# A minibinder for Streptomyces spore-associated protein A

Target, spore-associated protein A (possibly a single domain of it): MAPSASAAAAGAYGCAGNQIDSYQVKTSGGAVYGNIYLYYDSSTGKNCAVNVATSAGAYGKPTFKFVMLVKCVAGTSAGSTCVQDTYIQDPTNTGVNYSQYAGPVSISAAGRCISVTGIISLSSGPTSSQAAYTGNATHCG

Starting binder, 64 residues: VRVLKNDFDDLDLDLENVTREDFINYPDFVSVITLPNADGTVTVTAFGFDSDGETRMVTAEFDD

The target site is a run of strands bordered by loops. The strands carry nonpolar side chains such as Phe66, Met68 and Ile119, along with polar Asp85 and Gln130. The loops include Thr81 to Gln84, Thr92 to Gly95 and Ser123 to Pro126.

All structures and effects on binding here are computed, not measured. Each round changes the current lead, initially the starting binder, for which no reliable placement on the target is predicted.

## The binder's second strand and its neighbours

Round 1 makes S31D and I33V in strand 2. Benchmarked against the current lead, the variant ranks about equally for predicted binding. Adding a negative charge and trimming a nonpolar side chain leaves the binder's position uncertain, so there are no contacts to compare. Neither change is kept.

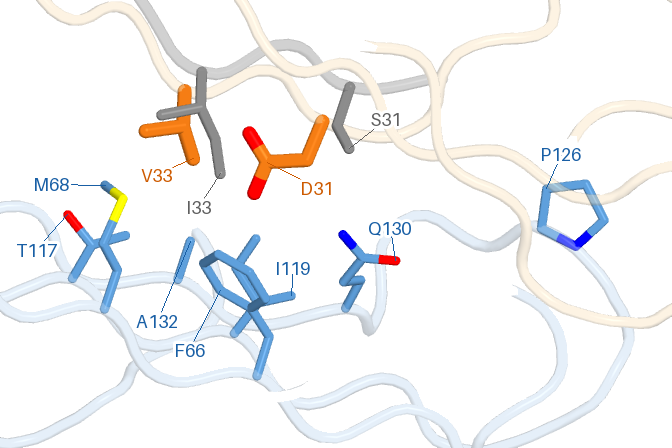
S31D and I33V near target Phe66, Met68, Ile119 and Gln130, with old side chains gray, new ones orange and target residues blue. Each close-up shows one of several predicted models, with close polar atoms joined by dashes; the discussion ignores those that don't recur across predictions.

Round 2 evaluates S31E and L35A, also in strand 2, and the result is a looser predicted binder than the current lead. Alanine removes most of the leucine's nonpolar surface, which could matter, but without a dependable complex that cannot be separated from the new charge.

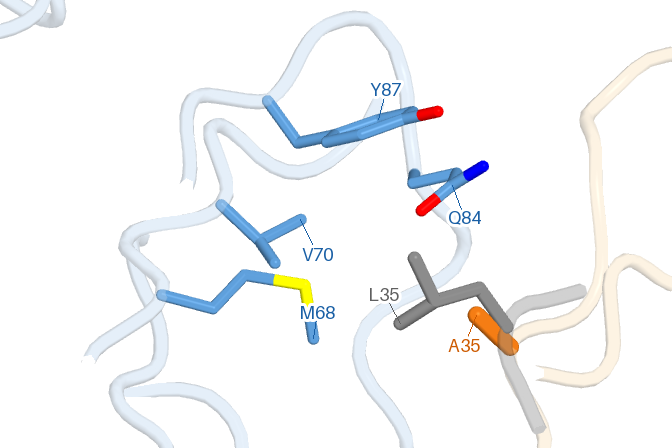
L35A with target Met68, Val70, Gln84 and Tyr87.

Once L35V and A38I are introduced in round 3, the modelled interaction weakens. Both put β-branched side chains on the binder, one in strand 2 and one in the following loop. The binder still has no settled position, so contacts offer no explanation.

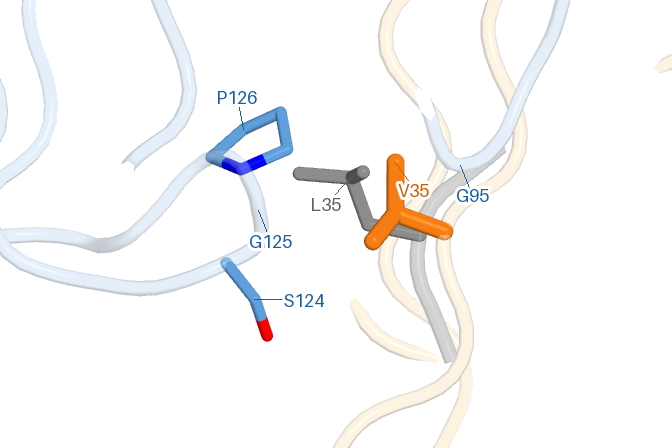
L35V with target Gly95, Ser124, Gly125 and Pro126, the old binder overlaid on the new pose.

Round 4 pairs L35M with M57Y in strand 4; relative to the current lead, predicted binding deteriorates. Position 35 becomes more flexible and position 57 gains a rigid ring, but docking remains uncertain. Smaller and similarly sized replacements for Leu35 have now all lost, each alongside another change.

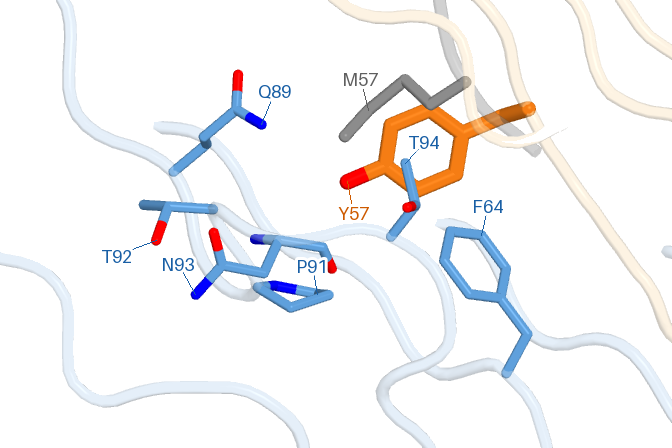
M57Y with target Phe64, Thr92, Asn93 and Thr94.

Round 5 makes N37V in strand 2 and F47Y in strand 3. The variant ranks below the current lead for predicted binding. It loses a hydrogen-bonding amide and adds a hydroxyl to an aromatic ring, with no trustworthy complex to show which matters.

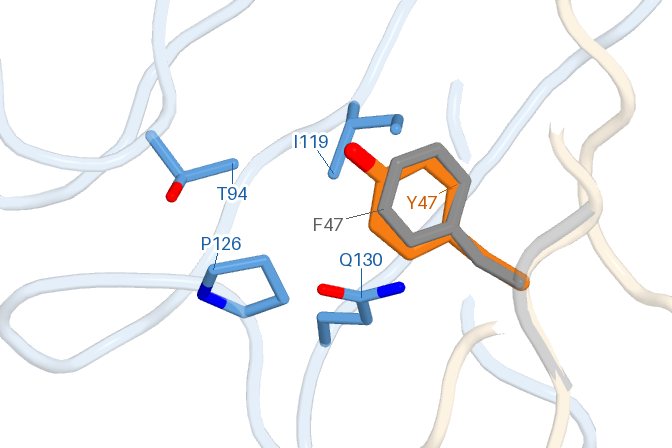
F47Y with target Thr94, Ile119, Pro126 and Gln130, the old binder overlaid on the new pose.

Round 6 tests P36I and A38V, in strand 2 and the loop beyond, and the binder is expected to hold more loosely than the current lead. Removing proline frees a backbone NH, yet this pair of branched residues yields no clear binding mode. The starting binder remains the lead.

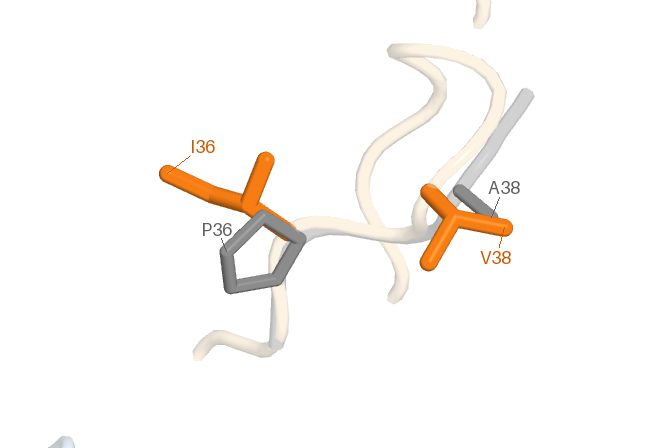
P36I and A38V, the old binder overlaid on the new pose, with no target residue near enough to draw.

With V30N and P36W introduced into strand 2 in round 7, the predicted interaction strengthens greatly. The binder now takes a well-defined position. Its Asn30 rests against target Gln130, while Trp36 lies on target Thr81 and Val83 and makes a backbone-to-backbone hydrogen bond with Gln84.

Losing proline may help the strand pair with the target, but isoleucine did not suffice in round 6. The broad indole ring, Asn30 or both probably contribute. Both changes are carried forward.

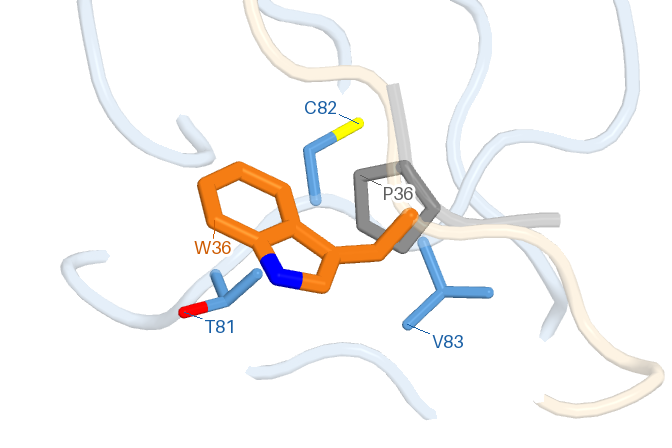
P36W with target Thr81, Cys82 and Val83.

## The third and fourth strands and the loop at position 7

Round 8 makes F47E in strand 3 and M57R in strand 4; predicted binding deteriorates relative to the current lead. Binder Phe47 had nestled among target Phe64, Phe66 and Ile119, and Met57 had lain along Thr92, Asn93 and Thr94. The variant docks differently, with Glu47 hydrogen-bonding to target Thr134 and Arg57 only grazing Ala132. Burying a charge among nonpolar side chains is costly, which may explain the move.

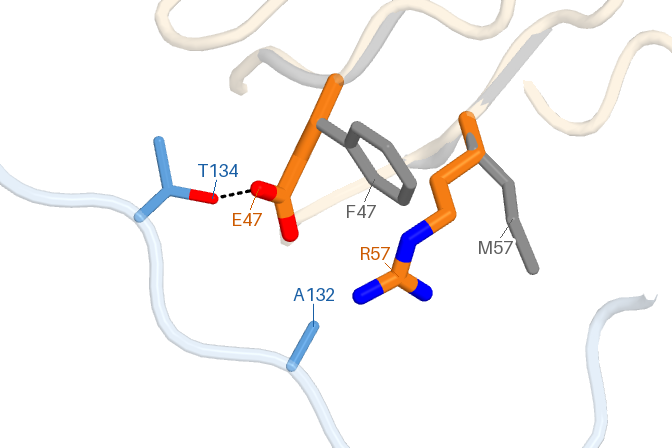
F47E and M57R with target Ala132 and Thr134, the old binder overlaid on the new pose.

Round 9 combines D7Q in a loop with A60L in strand 4. Benchmarked against the current lead, the variant ranks higher for predicted binding. Binder Asp7 already hydrogen-bonded to the side chain and backbone of target Thr94. Gln7 keeps those bonds and also reaches Asn93, bonding to it and resting against it, as suits a longer amide that can both donate and accept.

Position 60 has no stable target contact before or after, and binder Phe49 slips off target Leu122. Gln7 is the more visible explanation, though it is not tested alone. Both changes are kept.

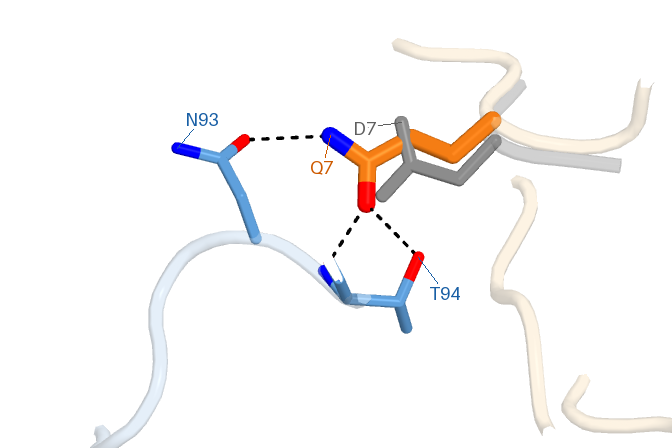
D7Q with target Asn93 and Thr94.

Round 10 evaluates E54H, T55I and R56G along strand 4, and the result is a far looser predicted binder. Glu54's hydrogen bond to target Asn97 disappears, with no steady replacement from histidine. Thr55 had touched target Phe64 and bonded to Ser121; Ile55, lacking a hydroxyl, sits against Thr94, Gly125 and Pro126 instead.

Position 56 only brushes the target either way, although glycine may loosen the strand. Binder Ile33 also loses target Met68. The missing polar bonds plausibly account for part of the drop.

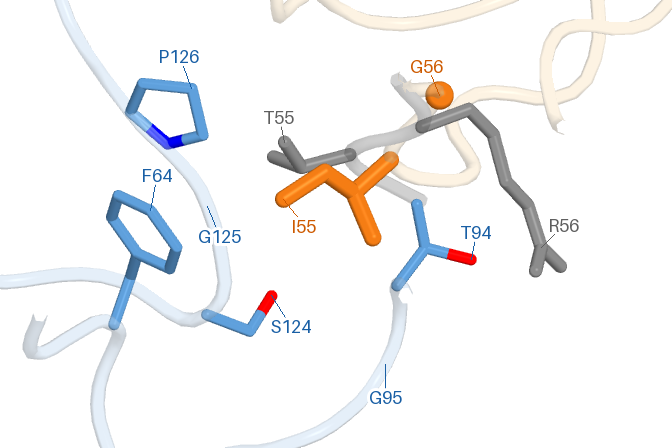
T55I and R56G with target Phe64, Thr94, Gly125 and Pro126, the old binder overlaid on the new pose.

Once round 11 introduces Q7D in the loop and S31I and W36T in strand 2, the modelled interaction weakens sharply. Asp7 touches target Thr94 without the hydrogen bonds Gln7 made. Thr36 keeps the backbone bond to Gln84 and the contact with Val83, but no longer covers Thr81. Ile31 trades serine's bond to Gln130 for packing against Ile119, Gln130 and Ala132.

Nearby, binder Ile33 leaves target Phe66 and Leu35 shifts from Tyr87 to Val70, while binder Asn37 and Phe49 gain some packing. Losing Gln7 and Trp36 may outweigh those gains, so the round says little about Ile31 itself.

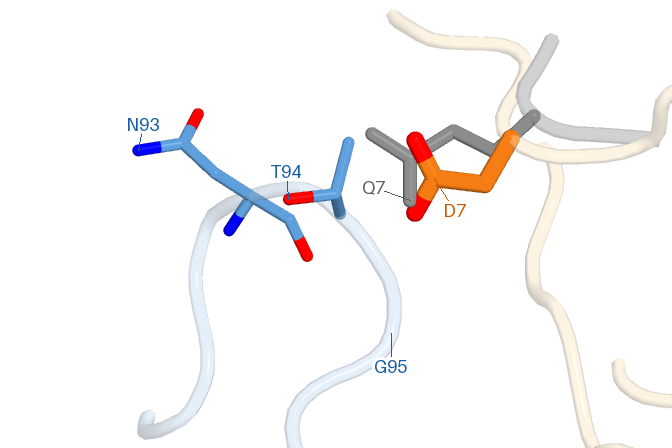
Q7D with target Asn93, Thr94 and Gly95.

Round 12 makes F47K and F49E in strand 3; relative to the current lead, predicted binding deteriorates severely. Phe47 had covered the target's Phe64, Phe66 and Ile119, and Phe49 had rested on Ser124 and Ser128. With both rings replaced by charged chains, the binder cannot be placed reliably. As in round 8, the inference is that this surface prefers nonpolar cover.

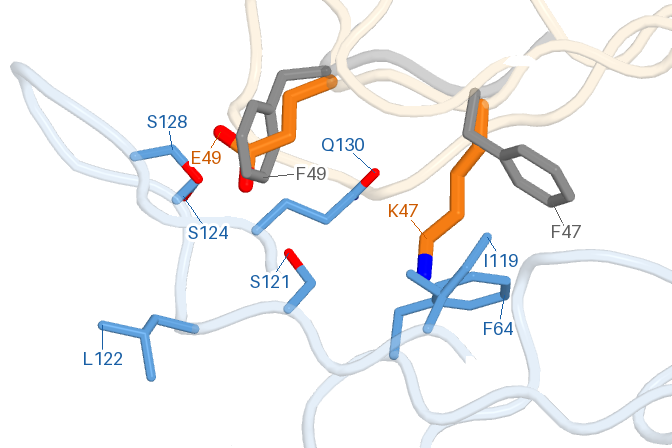
F47K and F49E with target Phe64, Ile119, Ser124 and Ser128, the variant overlaid on the earlier pose.

## The surfaces around target Gln84 and Gln130

Round 13 makes N37F in strand 2 and R56H in strand 4. The variant ranks far below the current lead for predicted binding, and its position becomes uncertain. Binder Asn37 had hydrogen-bonded to target Gln84, which a phenyl ring cannot do. Arg56 only skimmed Thr94 and Gly95, so position 37 is the likelier cause, though an effect on the binder's fold remains possible.

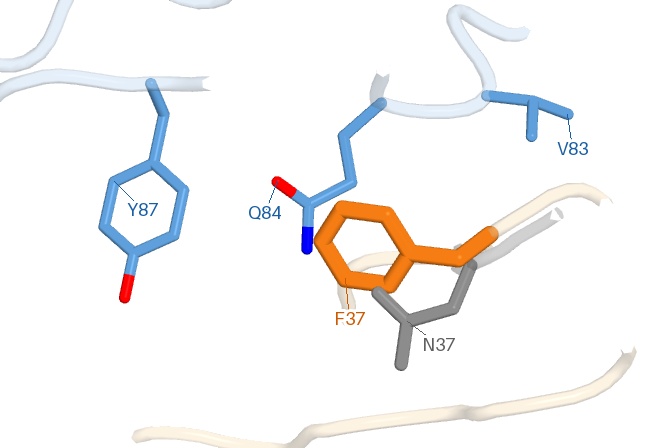
N37F with target Val83, Gln84 and Tyr87, the variant overlaid on the earlier pose.

Round 14 tests N37T and F47S, and the binder is expected to hold much more loosely than the current lead. Again no dependable complex forms. Threonine is polar but may be too short to reproduce Asn37's bond to target Gln84. Serine is uncharged but too small to cover the patch under Phe47, suggesting that bulk matters there too.

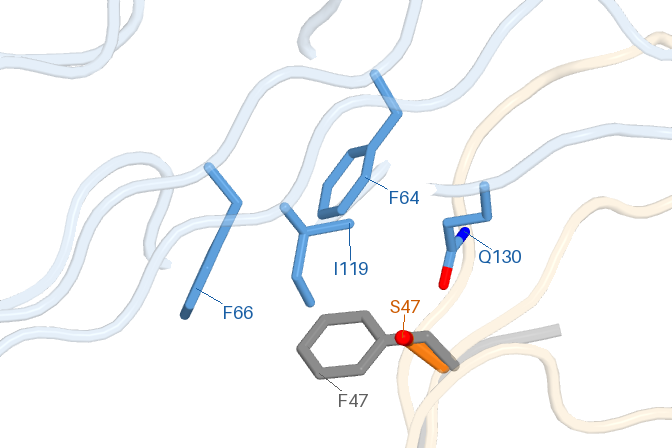
F47S with target Phe64, Phe66, Ile119 and Gln130, the variant overlaid on the earlier pose.

When round 15 introduces S31I and V32Y in strand 2 and A38R in the following loop, the predicted interaction strengthens. Ile31 gives up serine's bond to target Gln130 and fits against Ile119, Gln130, Ala131 and Ala132. Ala38 had hardly reached Val73, Val83 and Gln84, whereas the long, positive Arg38 forms a salt bridge with target Asp85. Position 32 has no lasting target contact with either side chain.

Target Gln130 gains hydrogen bonds from binder Asn30 and Thr55 and packing from Phe49, while binder Ile33 loses Met68 and Phe47 loses Phe66. S31I also appeared in the losing round 11, so its company evidently matters, and no single change can take the credit. All three are carried forward.

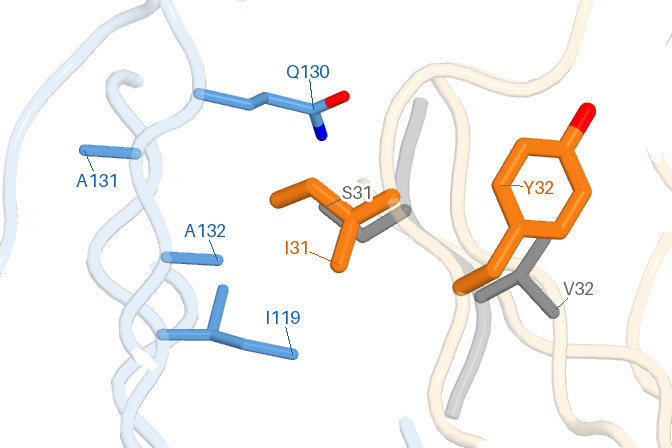
S31I and V32Y with target Ile119, Gln130, Ala131 and Ala132.

Round 16 combines I31T, F47S and F49Y; relative to the current lead, predicted binding deteriorates greatly. Binder Ile31 and Phe47 had shared target Ile119, and Phe49 had spread over Ser123 to Gly125, Ser129 and Gln130. The binder now docks differently, with Thr31 and Ser47 against target Thr134 and Tyr49 bonding to its backbone. Adding hydroxyls while shrinking two side chains probably removes the nonpolar surface that held the earlier arrangement.

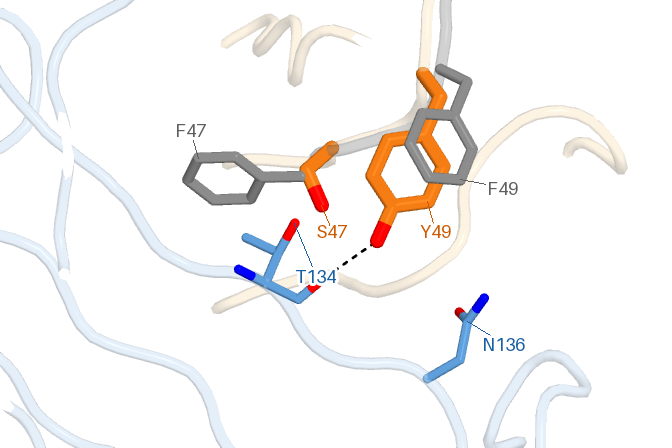
F47S and F49Y with target Thr134 and Asn136, the old binder overlaid on the new pose.

Round 17 makes N30L in strand 2 and F49T in strand 3. Benchmarked against the current lead, the variant ranks far lower for predicted binding. Leu30 still touches target Gln130 but cannot make Asn30's hydrogen bonds to Thr127 and Gln130. Thr49 reaches only Ser124, a small part of what the ring covered. Binder Gln7 also loses Asn93 and its bond to the Thr94 backbone, hinting that the disturbance spreads across the interface.

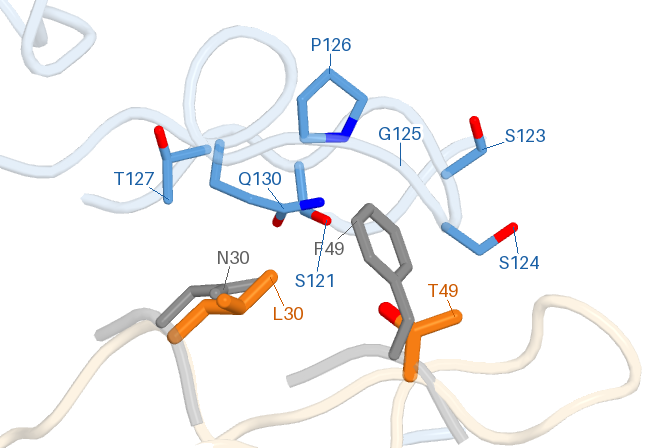
N30L and F49T with target Ser123, Ser124, Thr127 and Gln130.

## What the target wants from a binder

The best design is that of round 15, carrying D7Q, V30N, S31I, V32Y, P36W, A38R and A60L. It is predicted to bind far better than the start, with a confidently modelled interface.

Its sequence: VRVLKNQFDDLDLDLENVTREDFINYPDFNIYITLWNRDGTVTVTAFGFDSDGETRMVTLEFDD

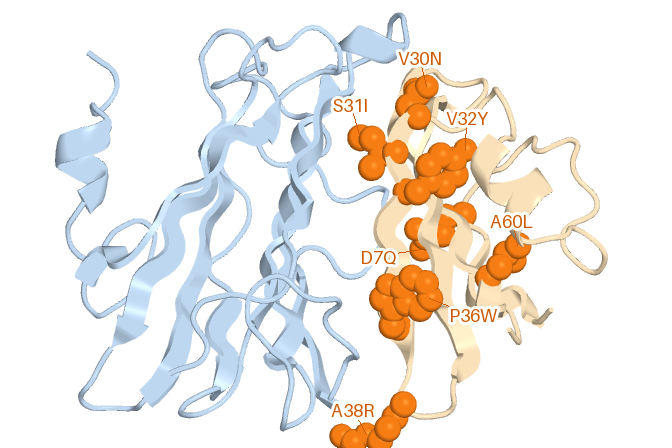
The whole final complex, with the target pale blue, the binder pale orange and side chains that differ from the start as orange spheres.

The predictions favor a nonpolar centre. Binder Ile31 and Phe47 cover target Ile119, with Phe47 also on Phe64, while Ile33 meets Phe66 and Thr117, and Leu35 meets Met68 and Tyr87. Broad rings suit the flanks: Trp36 over target Thr81 and Val83, and Phe49 over the Ser123 to Gly125 loop.

Around that centre they favor polar side chains with the reach to find partners. Binder Lys5 and Gln7 bond to the target's Thr92 to Thr94 loop, where Met57 also rests. Asn30 bonds to Thr127 and Gln130, Asn37 to Gln84, Glu54 to Asn97, and Thr55 to Ser121 and Gln130. Arg38 supplies a positive charge for Asp85, and the backbone at position 36 pairs with Gln84. Tyr32 and Leu60 show no direct role.

The predictions disfavor charged or small residues at 47 and 49, shrinking Trp36, and replacing the hydrogen-bonding side chains at 30, 37, 54 and 55. Even adding a hydroxyl to either phenylalanine appears only in losing variants. Every round changes several residues at once, so each preference is an inference from combinations.